The surface this binder covers is part loop and part helix, with a methionine, a valine and a glycine set among several lysines and an aspartate. It belongs to a TRASH transcription regulator C-terminal prokaryotic domain-containing protein from Acidobacteriota. The binder is a 78-residue minibinder that meets it with its third and fourth helices.

Target sequence: MLPMLLTLAAVVAPAPAAKPATNTKCPVMGDKIDAKKSPKVVVRGQEYYICCNSCKAKLEKDPDKYLNKDGSPKNAK

Starting binder: PSKLERAIMNLTNYARSQGVGGRFARALRRFRRDYARRPFEAADRLSRALRRALGGYMSPELHALLMDFWDAVFELND

Predicted starting complex, target first:
């Protein structure tokens, strides 16, 4: 029991080893982002800039709706 | 009306309220011509055209309307 709790905590706490965000548009609504001010979300090991908390929630809930299999946003091109 | 058509109707009403109804109507005709072949590119062009017509400002209302529009586009092209 203890080892499983420690493993879970280690996965959550130290593993923000997510790849840096490179998107220039919000994956949910295509809004232009400001890298200095735009919030970020981590989805399956990849950071994304998003424009609002609603976009964060949508991307977290159903990433395959907005992202290609390689993790790139469907609306990037 | 479909979710997409409702979202477009709401964007049209907003564009008219902001004095850019004519510009939006022209961009919307282009969107409807291009959507079947390149839905995401068409949607991006429509949203950018509206934002340019409004001077680039993203009001909270415009933000919500564009979010609904993109949600409908993604739903139809899953």
């Amino acid at each position: 029991m203890l080892p499983m709790l420690l493993t879970l905590a280690a996965v959550v706490a130290p593993a923000p080893a997510a790849k840096p965000a490179t998107n220039t548009k919000c994956p949910v609504m295509g809004d232009k982002i400001d890298a200095k001010k735009s919030p970020k979300v981590v989805v399956r090991g990849q950071e994304y800039y998003i424009c609002c908390n609603s976009c964060k929630a949508k991307l977290e809930k159903d990433p395959d709706k907005y992202l290609n299999k390689d993790g790139s946003p469907k609306n990037a091109k | 009306p479909s979710k997409l058509e409702r979202a477009i109707m709401n964007l049209t009403n907003y564009a008219r309220s902001q004095g850019v109804g004519g510009r939006f109507a022209r961009a919307l005709r282009r969107f409807r011509r291009d959507y079947a072949r390149r839905p995401f590119e068409a949607a991006d062009r429509l949203s950018r055209a509206l934002r340019r017509a409004l001077g680039g400002y993203m009001s909270p209302e415009l933000h919500a309307l564009l979010m609904d529009f993109w949600d409908a586009v993604f739903e139809l092209n899953d």

Every structure and outcome here is computed, not measured. Each design is made from, and compared with, the best one so far, called the template.

Q: Does Asp44→Gln make this a better binder?

A: No, it is predicted to be about the same. On the binder's third helix, Asp44 forms a salt bridge with target Lys25. Glutamine gives up the charge but lies against that lysine and hydrogen-bonds to it and to the backbone of target Gly30. The trade seems even, and the starting binder remains the template.

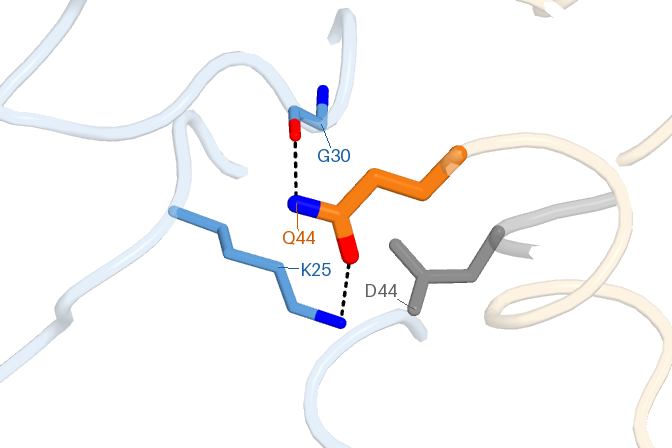
Asp44→Gln beside target Lys25 and Gly30, with the old side chain in gray, the new one in orange and target residues in blue. The close-ups each come from a single predicted structure, whose polar contacts are dashed; a bond that most other predictions lack is treated as absent in the text.

Q: Suppose Arg51→Asp + Asp71→Glu were present. Would this become a poorer binder?

A: Yes, a far poorer one by prediction. In the template, Arg51 on the third helix pairs with target Asp31, and Asp71 on the fourth pairs with target Lys65. The new design cannot be placed reliably on the target. Setting one aspartate opposite another probably causes repulsion, but the longer glutamate could share the blame.

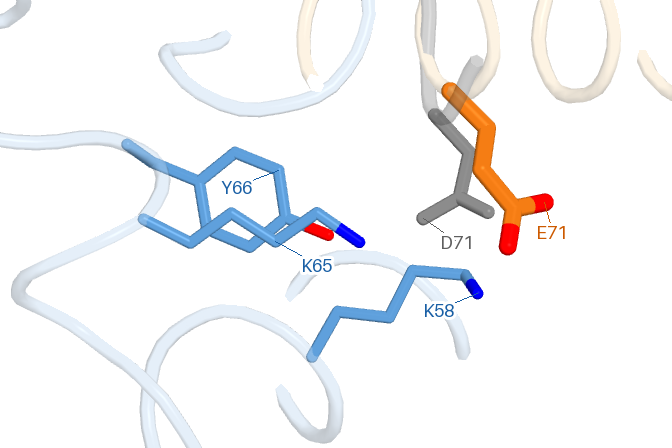
Asp71→Glu with target Lys58, Lys65 and Tyr66.

Q: Is Phe40→Thr + Trp70→Val a gain-of-affinity pair?

A: No, it sharply reduces predicted affinity. The binder's Phe40 rests on target Lys74 and Asn75, while its Trp70 covers target Met29, Gly30 and Asn75 and hydrogen-bonds to the methionine's backbone. With both rings gone, no dependable binding arrangement emerges. The small, branched replacements may leave too much surface uncovered, though their effects cannot be separated.

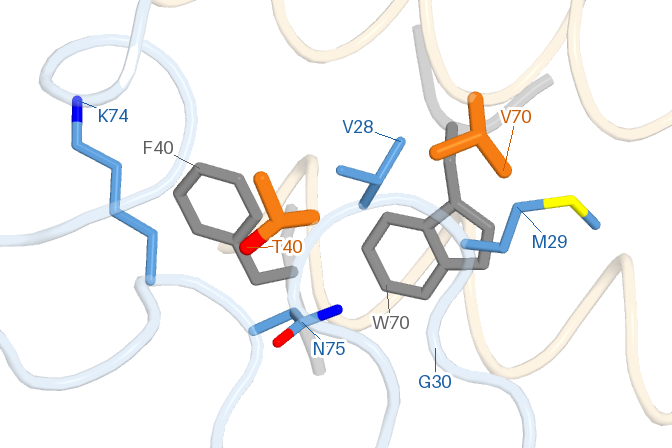
Phe40→Thr + Trp70→Val with target Val28, Met29, Gly30, Lys74 and Asn75.

Q: Is Leu66→Ile + Met67→Asn tolerated without loss of affinity?

A: No, predicted affinity is lost. On the binder's fourth helix, Leu66 touches target Met29, and Met67 lies across target Ser54, Cys55 and Lys58. Where the new design sits is uncertain. A short, polar asparagine is plausibly a poor stand-in for methionine, but the isoleucine may matter too.

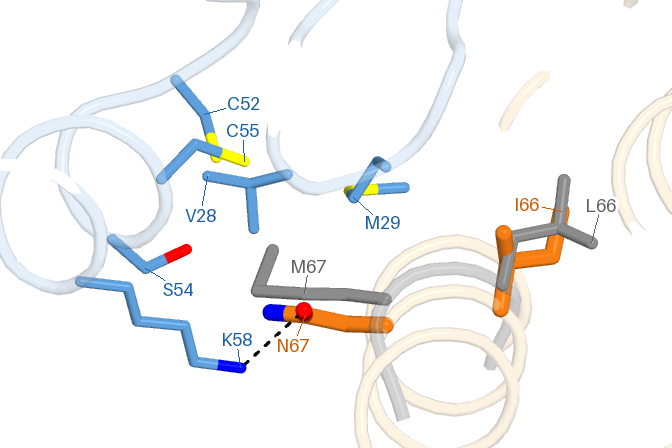
Leu66→Ile + Met67→Asn near target Met29, Ser54, Cys55 and Lys58.

Q: What happens to binding if we go with Trp70→Leu?

A: It is predicted to improve. Leucine keeps only the packing against target Met29 and loses the hydrogen bond, so its own contacts do not explain the gain. The interface may settle differently around it: binder Arg48 no longer sits close to the like-charged target Lys25 and hydrogen-bonds to the backbone of target Gly30, while other packing contacts shift. This design becomes the template.

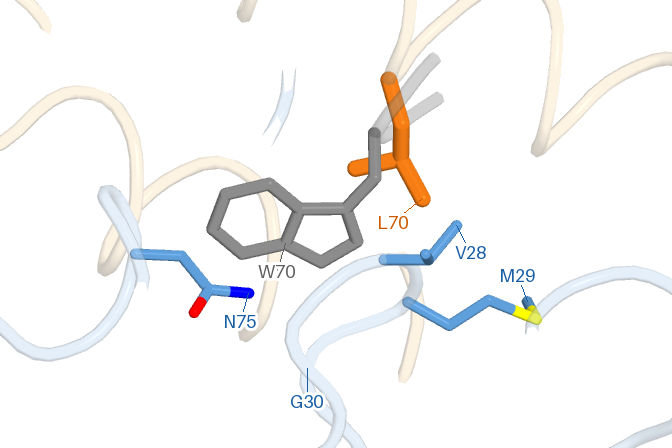
Trp70→Leu with target Val28, Met29, Gly30 and Asn75.

Q: Does Asp44→Lys + Leu70→Trp do anything to binding at all?

A: Yes, it strengthens modelled binding. Binder position 44 loses its salt bridge to target Lys25, but the long lysine reaches the backbone of target Asn75 and Lys77 and hydrogen-bonds to both. The restored Trp70 regains its bond to the backbone of target Met29.

This becomes the template. It differs from the starting binder only by Lys44, so its advantage over the start belongs to that swap. Whether leucine or tryptophan at 70 goes better with Lys44 is left open.

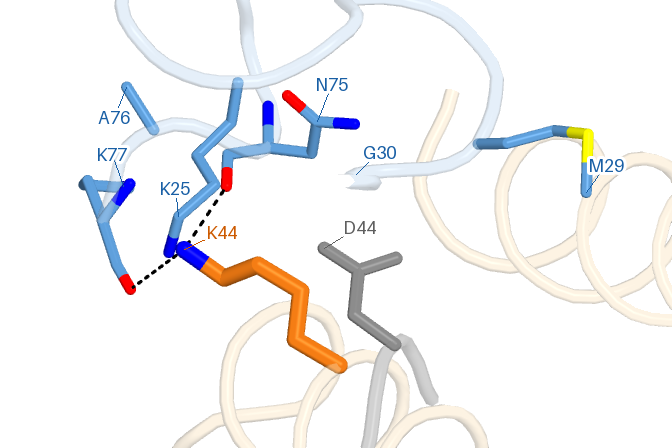
Asp44→Lys near target Lys25, Gly30, Asn75 and Lys77.

Q: Does Asp78→Tyr make this a better binder?

A: No, a worse one in the prediction. Asp78, the binder's last residue, only grazes target Lys74. Tyrosine leans on target Lys65 instead, and binder Leu66 loses touch with target Met29. Removing a negative charge near lysines may cost more than the ring gives back.

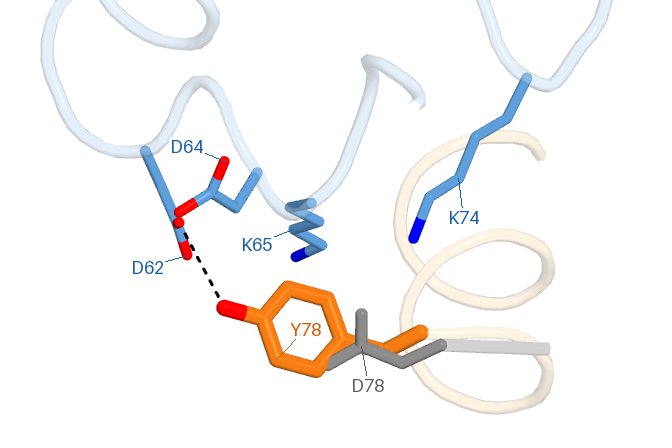
Asp78→Tyr with target Asp62, Asp64, Lys65 and Lys74.

Q: Suppose Arg51→Tyr were present. Would binding be poorer?

A: Yes, it is expected to be much poorer. Tyrosine cannot replace the arginine's salt bridge with target Asp31, and the design finds no convincing fit. Because this swap comes alone, it suggests that the charge pair is an important anchor.

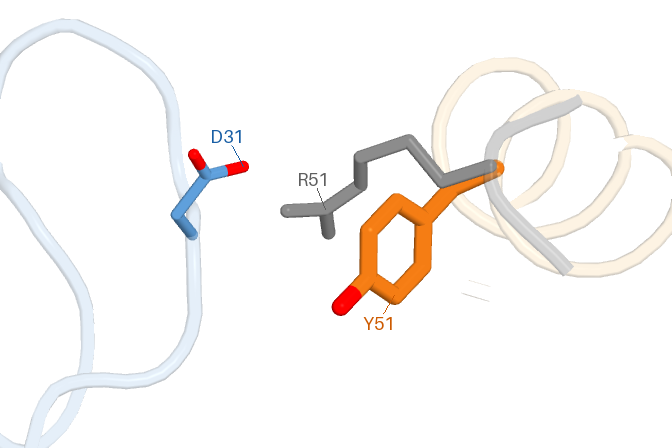
Arg51→Tyr with target Asp31.

Q: Does Glu75→Asp + Leu76→Ala bring a gain in affinity?

A: Yes, computed affinity improves greatly. On the binder's fourth helix, Glu75 hardly meets target Lys65, whereas the shorter aspartate forms a salt bridge with it, joining the one from binder Asp71. Neither leucine nor alanine at 76 makes lasting contact with the target. The new bridge is the likeliest explanation, but alanine could help through the binder's own fold. Both swaps enter the template.

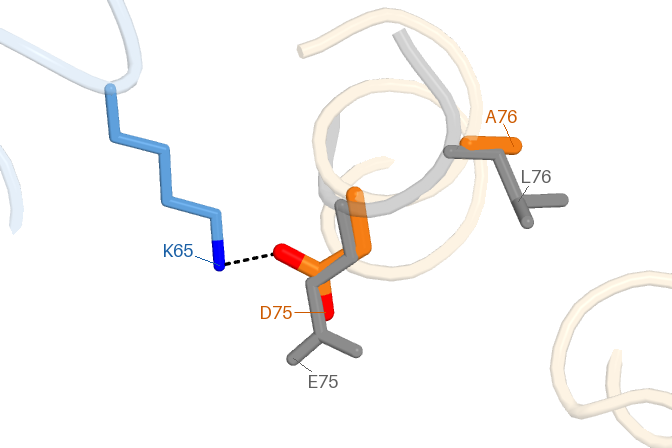
Glu75→Asp + Leu76→Ala with target Lys65.

Q: Is His63→Tyr tolerated without loss of affinity?

A: No, modelled affinity falls. His63, on the binder's fourth helix, sits against target Met29. Tyrosine keeps that contact and adds target Cys52, but binder Met67 comes away from target Ser54. The larger ring may gain its contact at a neighbor's expense.

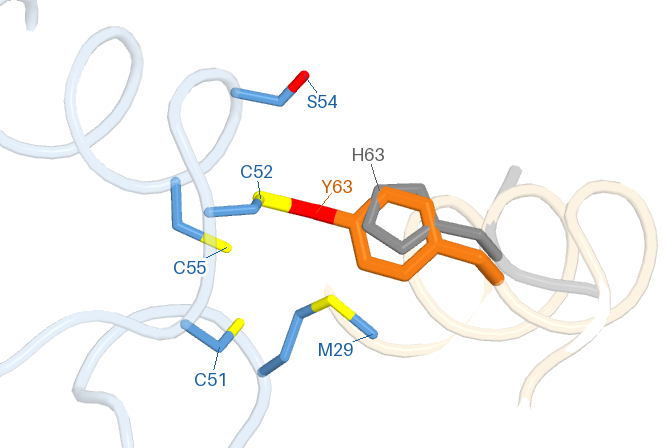
His63→Tyr near target Met29, Cys52 and Ser54.

Q: What happens to binding with Phe40→Leu?

A: It is predicted to get much weaker. From the binder's third helix, phenylalanine spans target Lys74 and Asn75, while leucine reaches only the lysine. Being hydrophobic is apparently not enough here, and the broad, flat ring seems to matter.

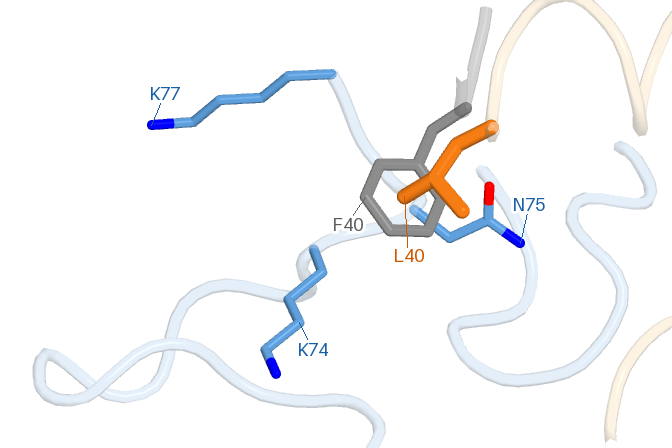
Phe40→Leu with target Lys74, Asn75 and Lys77.

Q: Does Phe40→His + Arg51→Lys affect binding at all?

A: Yes, it greatly weakens predicted binding. The contacts do not explain why: histidine still lies on target Lys74 and Asn75, and lysine still pairs with target Asp31. Histidine is more polar than phenylalanine, and lysine lacks arginine's two-pronged grip on a carboxylate, so either could be making a poorer version of the same contact.

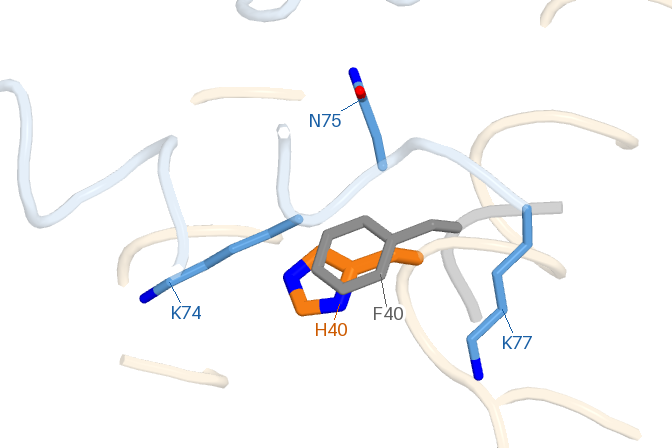
Phe40→His with target Lys74, Asn75 and Lys77.

Q: Does Asp71→Phe make this a better binder?

A: No, it is computed to be a far worse one. The swap removes one of the binder's two salt bridges to target Lys65, and no trustworthy complex results. Lost charge and added bulk are both plausible causes. The earlier Glu71 design kept the charge and also fared badly, but it lacked binder Arg51 as well.

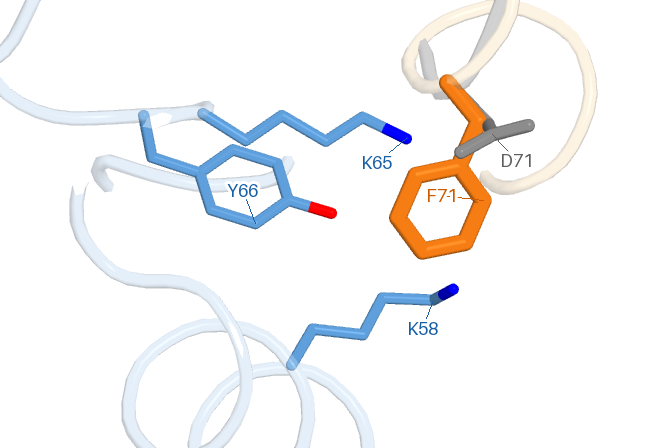
Asp71→Phe, laid onto the template's pose, with target Lys58, Lys65 and Tyr66.

Q: Suppose Phe74→Trp were present. Would this become a poorer binder?

A: Yes, much poorer according to the prediction. The binder's Phe74 nestles among target Val28, Lys65, Tyr66 and Asn75. With tryptophan there, the binder has no well-defined position on the target, perhaps because the double ring is too large for the space.

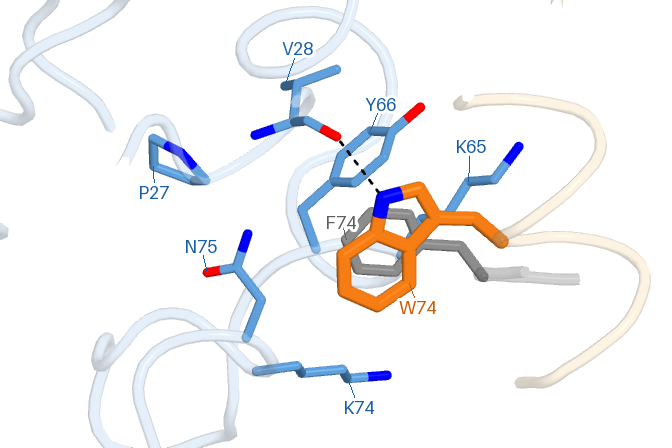
Phe74→Trp near target Val28, Lys65, Tyr66 and Asn75.

Q: Is Lys44→Leu a gain-of-affinity swap?

A: No, predicted affinity drops steeply. The binder's Lys44 touches target Gly30 and hydrogen-bonds to the backbone of target Asn75, despite the positive charge of target Lys25 nearby. Leucine packs against target Lys25 and Gly30 but has no polar group. Aspartate, glutamine and lysine each make a polar contact from this position, so the lack of one is a likely cause.

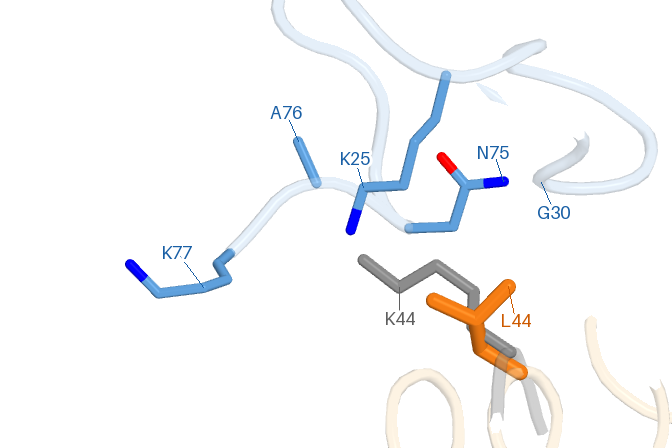
Lys44→Leu near target Lys25, Gly30, Asn75 and Lys77.

Q: Is Pro60→Glu + Glu61→Lys tolerated without loss of affinity?

A: Yes, with predicted affinity essentially unchanged. These positions lie early in the binder's fourth helix and have no persistent contact with the target before or after, which probably explains the indifference. The template stays as it is.

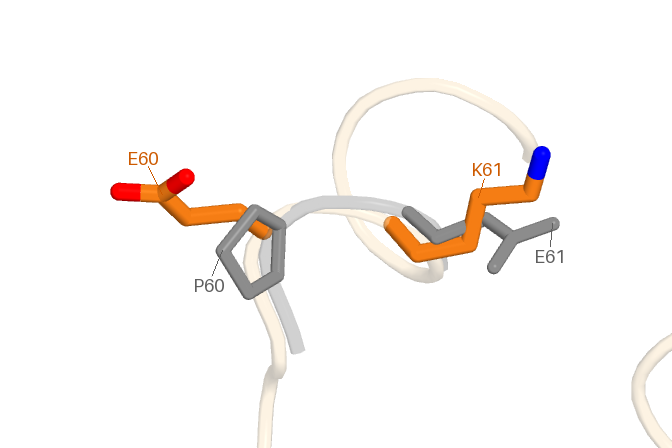
Pro60→Glu + Glu61→Lys, with no target residue near enough to be drawn.

The best design overall carries Asp44→Lys + Glu75→Asp + Leu76→Ala. It is predicted to bind far better than the start, and its interface is modelled with confidence.

Final binder: PSKLERAIMNLTNYARSQGVGGRFARALRRFRRDYARRPFEAAKRLSRALRRALGGYMSPELHALLMDFWDAVFDAND

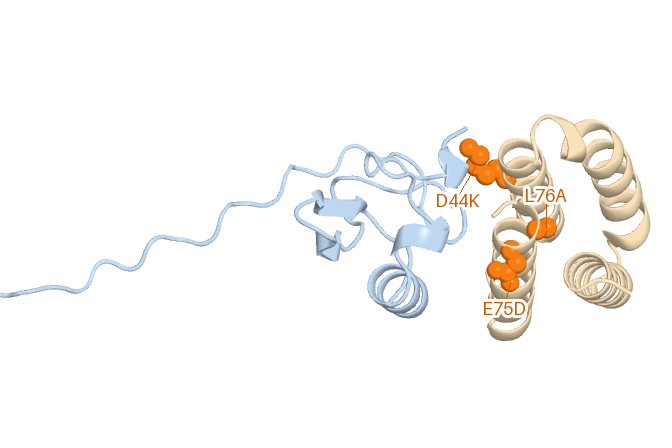
The whole final complex, with the target in pale blue, the binder in pale orange and the side chains that differ from the start as orange spheres.

So what does this target want from a binder? For packing, the predictions favor phenylalanine at binder position 40, against target Lys74 and Asn75, and at position 74, among target Val28, Lys65, Tyr66 and Asn75. Binder His63, Met67 and Trp70 gather around target Met29. Position 70 has some latitude, since leucine does better than tryptophan when position 44 is aspartate.

Around that packing, they favor well-placed polar partners. Binder Arg51 meets target Asp31, binder Asp71 and Asp75 share target Lys65, and binder Asp78 pairs with target Lys74. At binder position 44, a lysine that reaches the target's backbone beats the obvious acidic partner for target Lys25.

The predictions argue against replacing the binder's charged residues at 44, 51, 71 and 78 with hydrophobic or aromatic ones, enlarging its rings at 63 and 74, or giving up the ring at 40.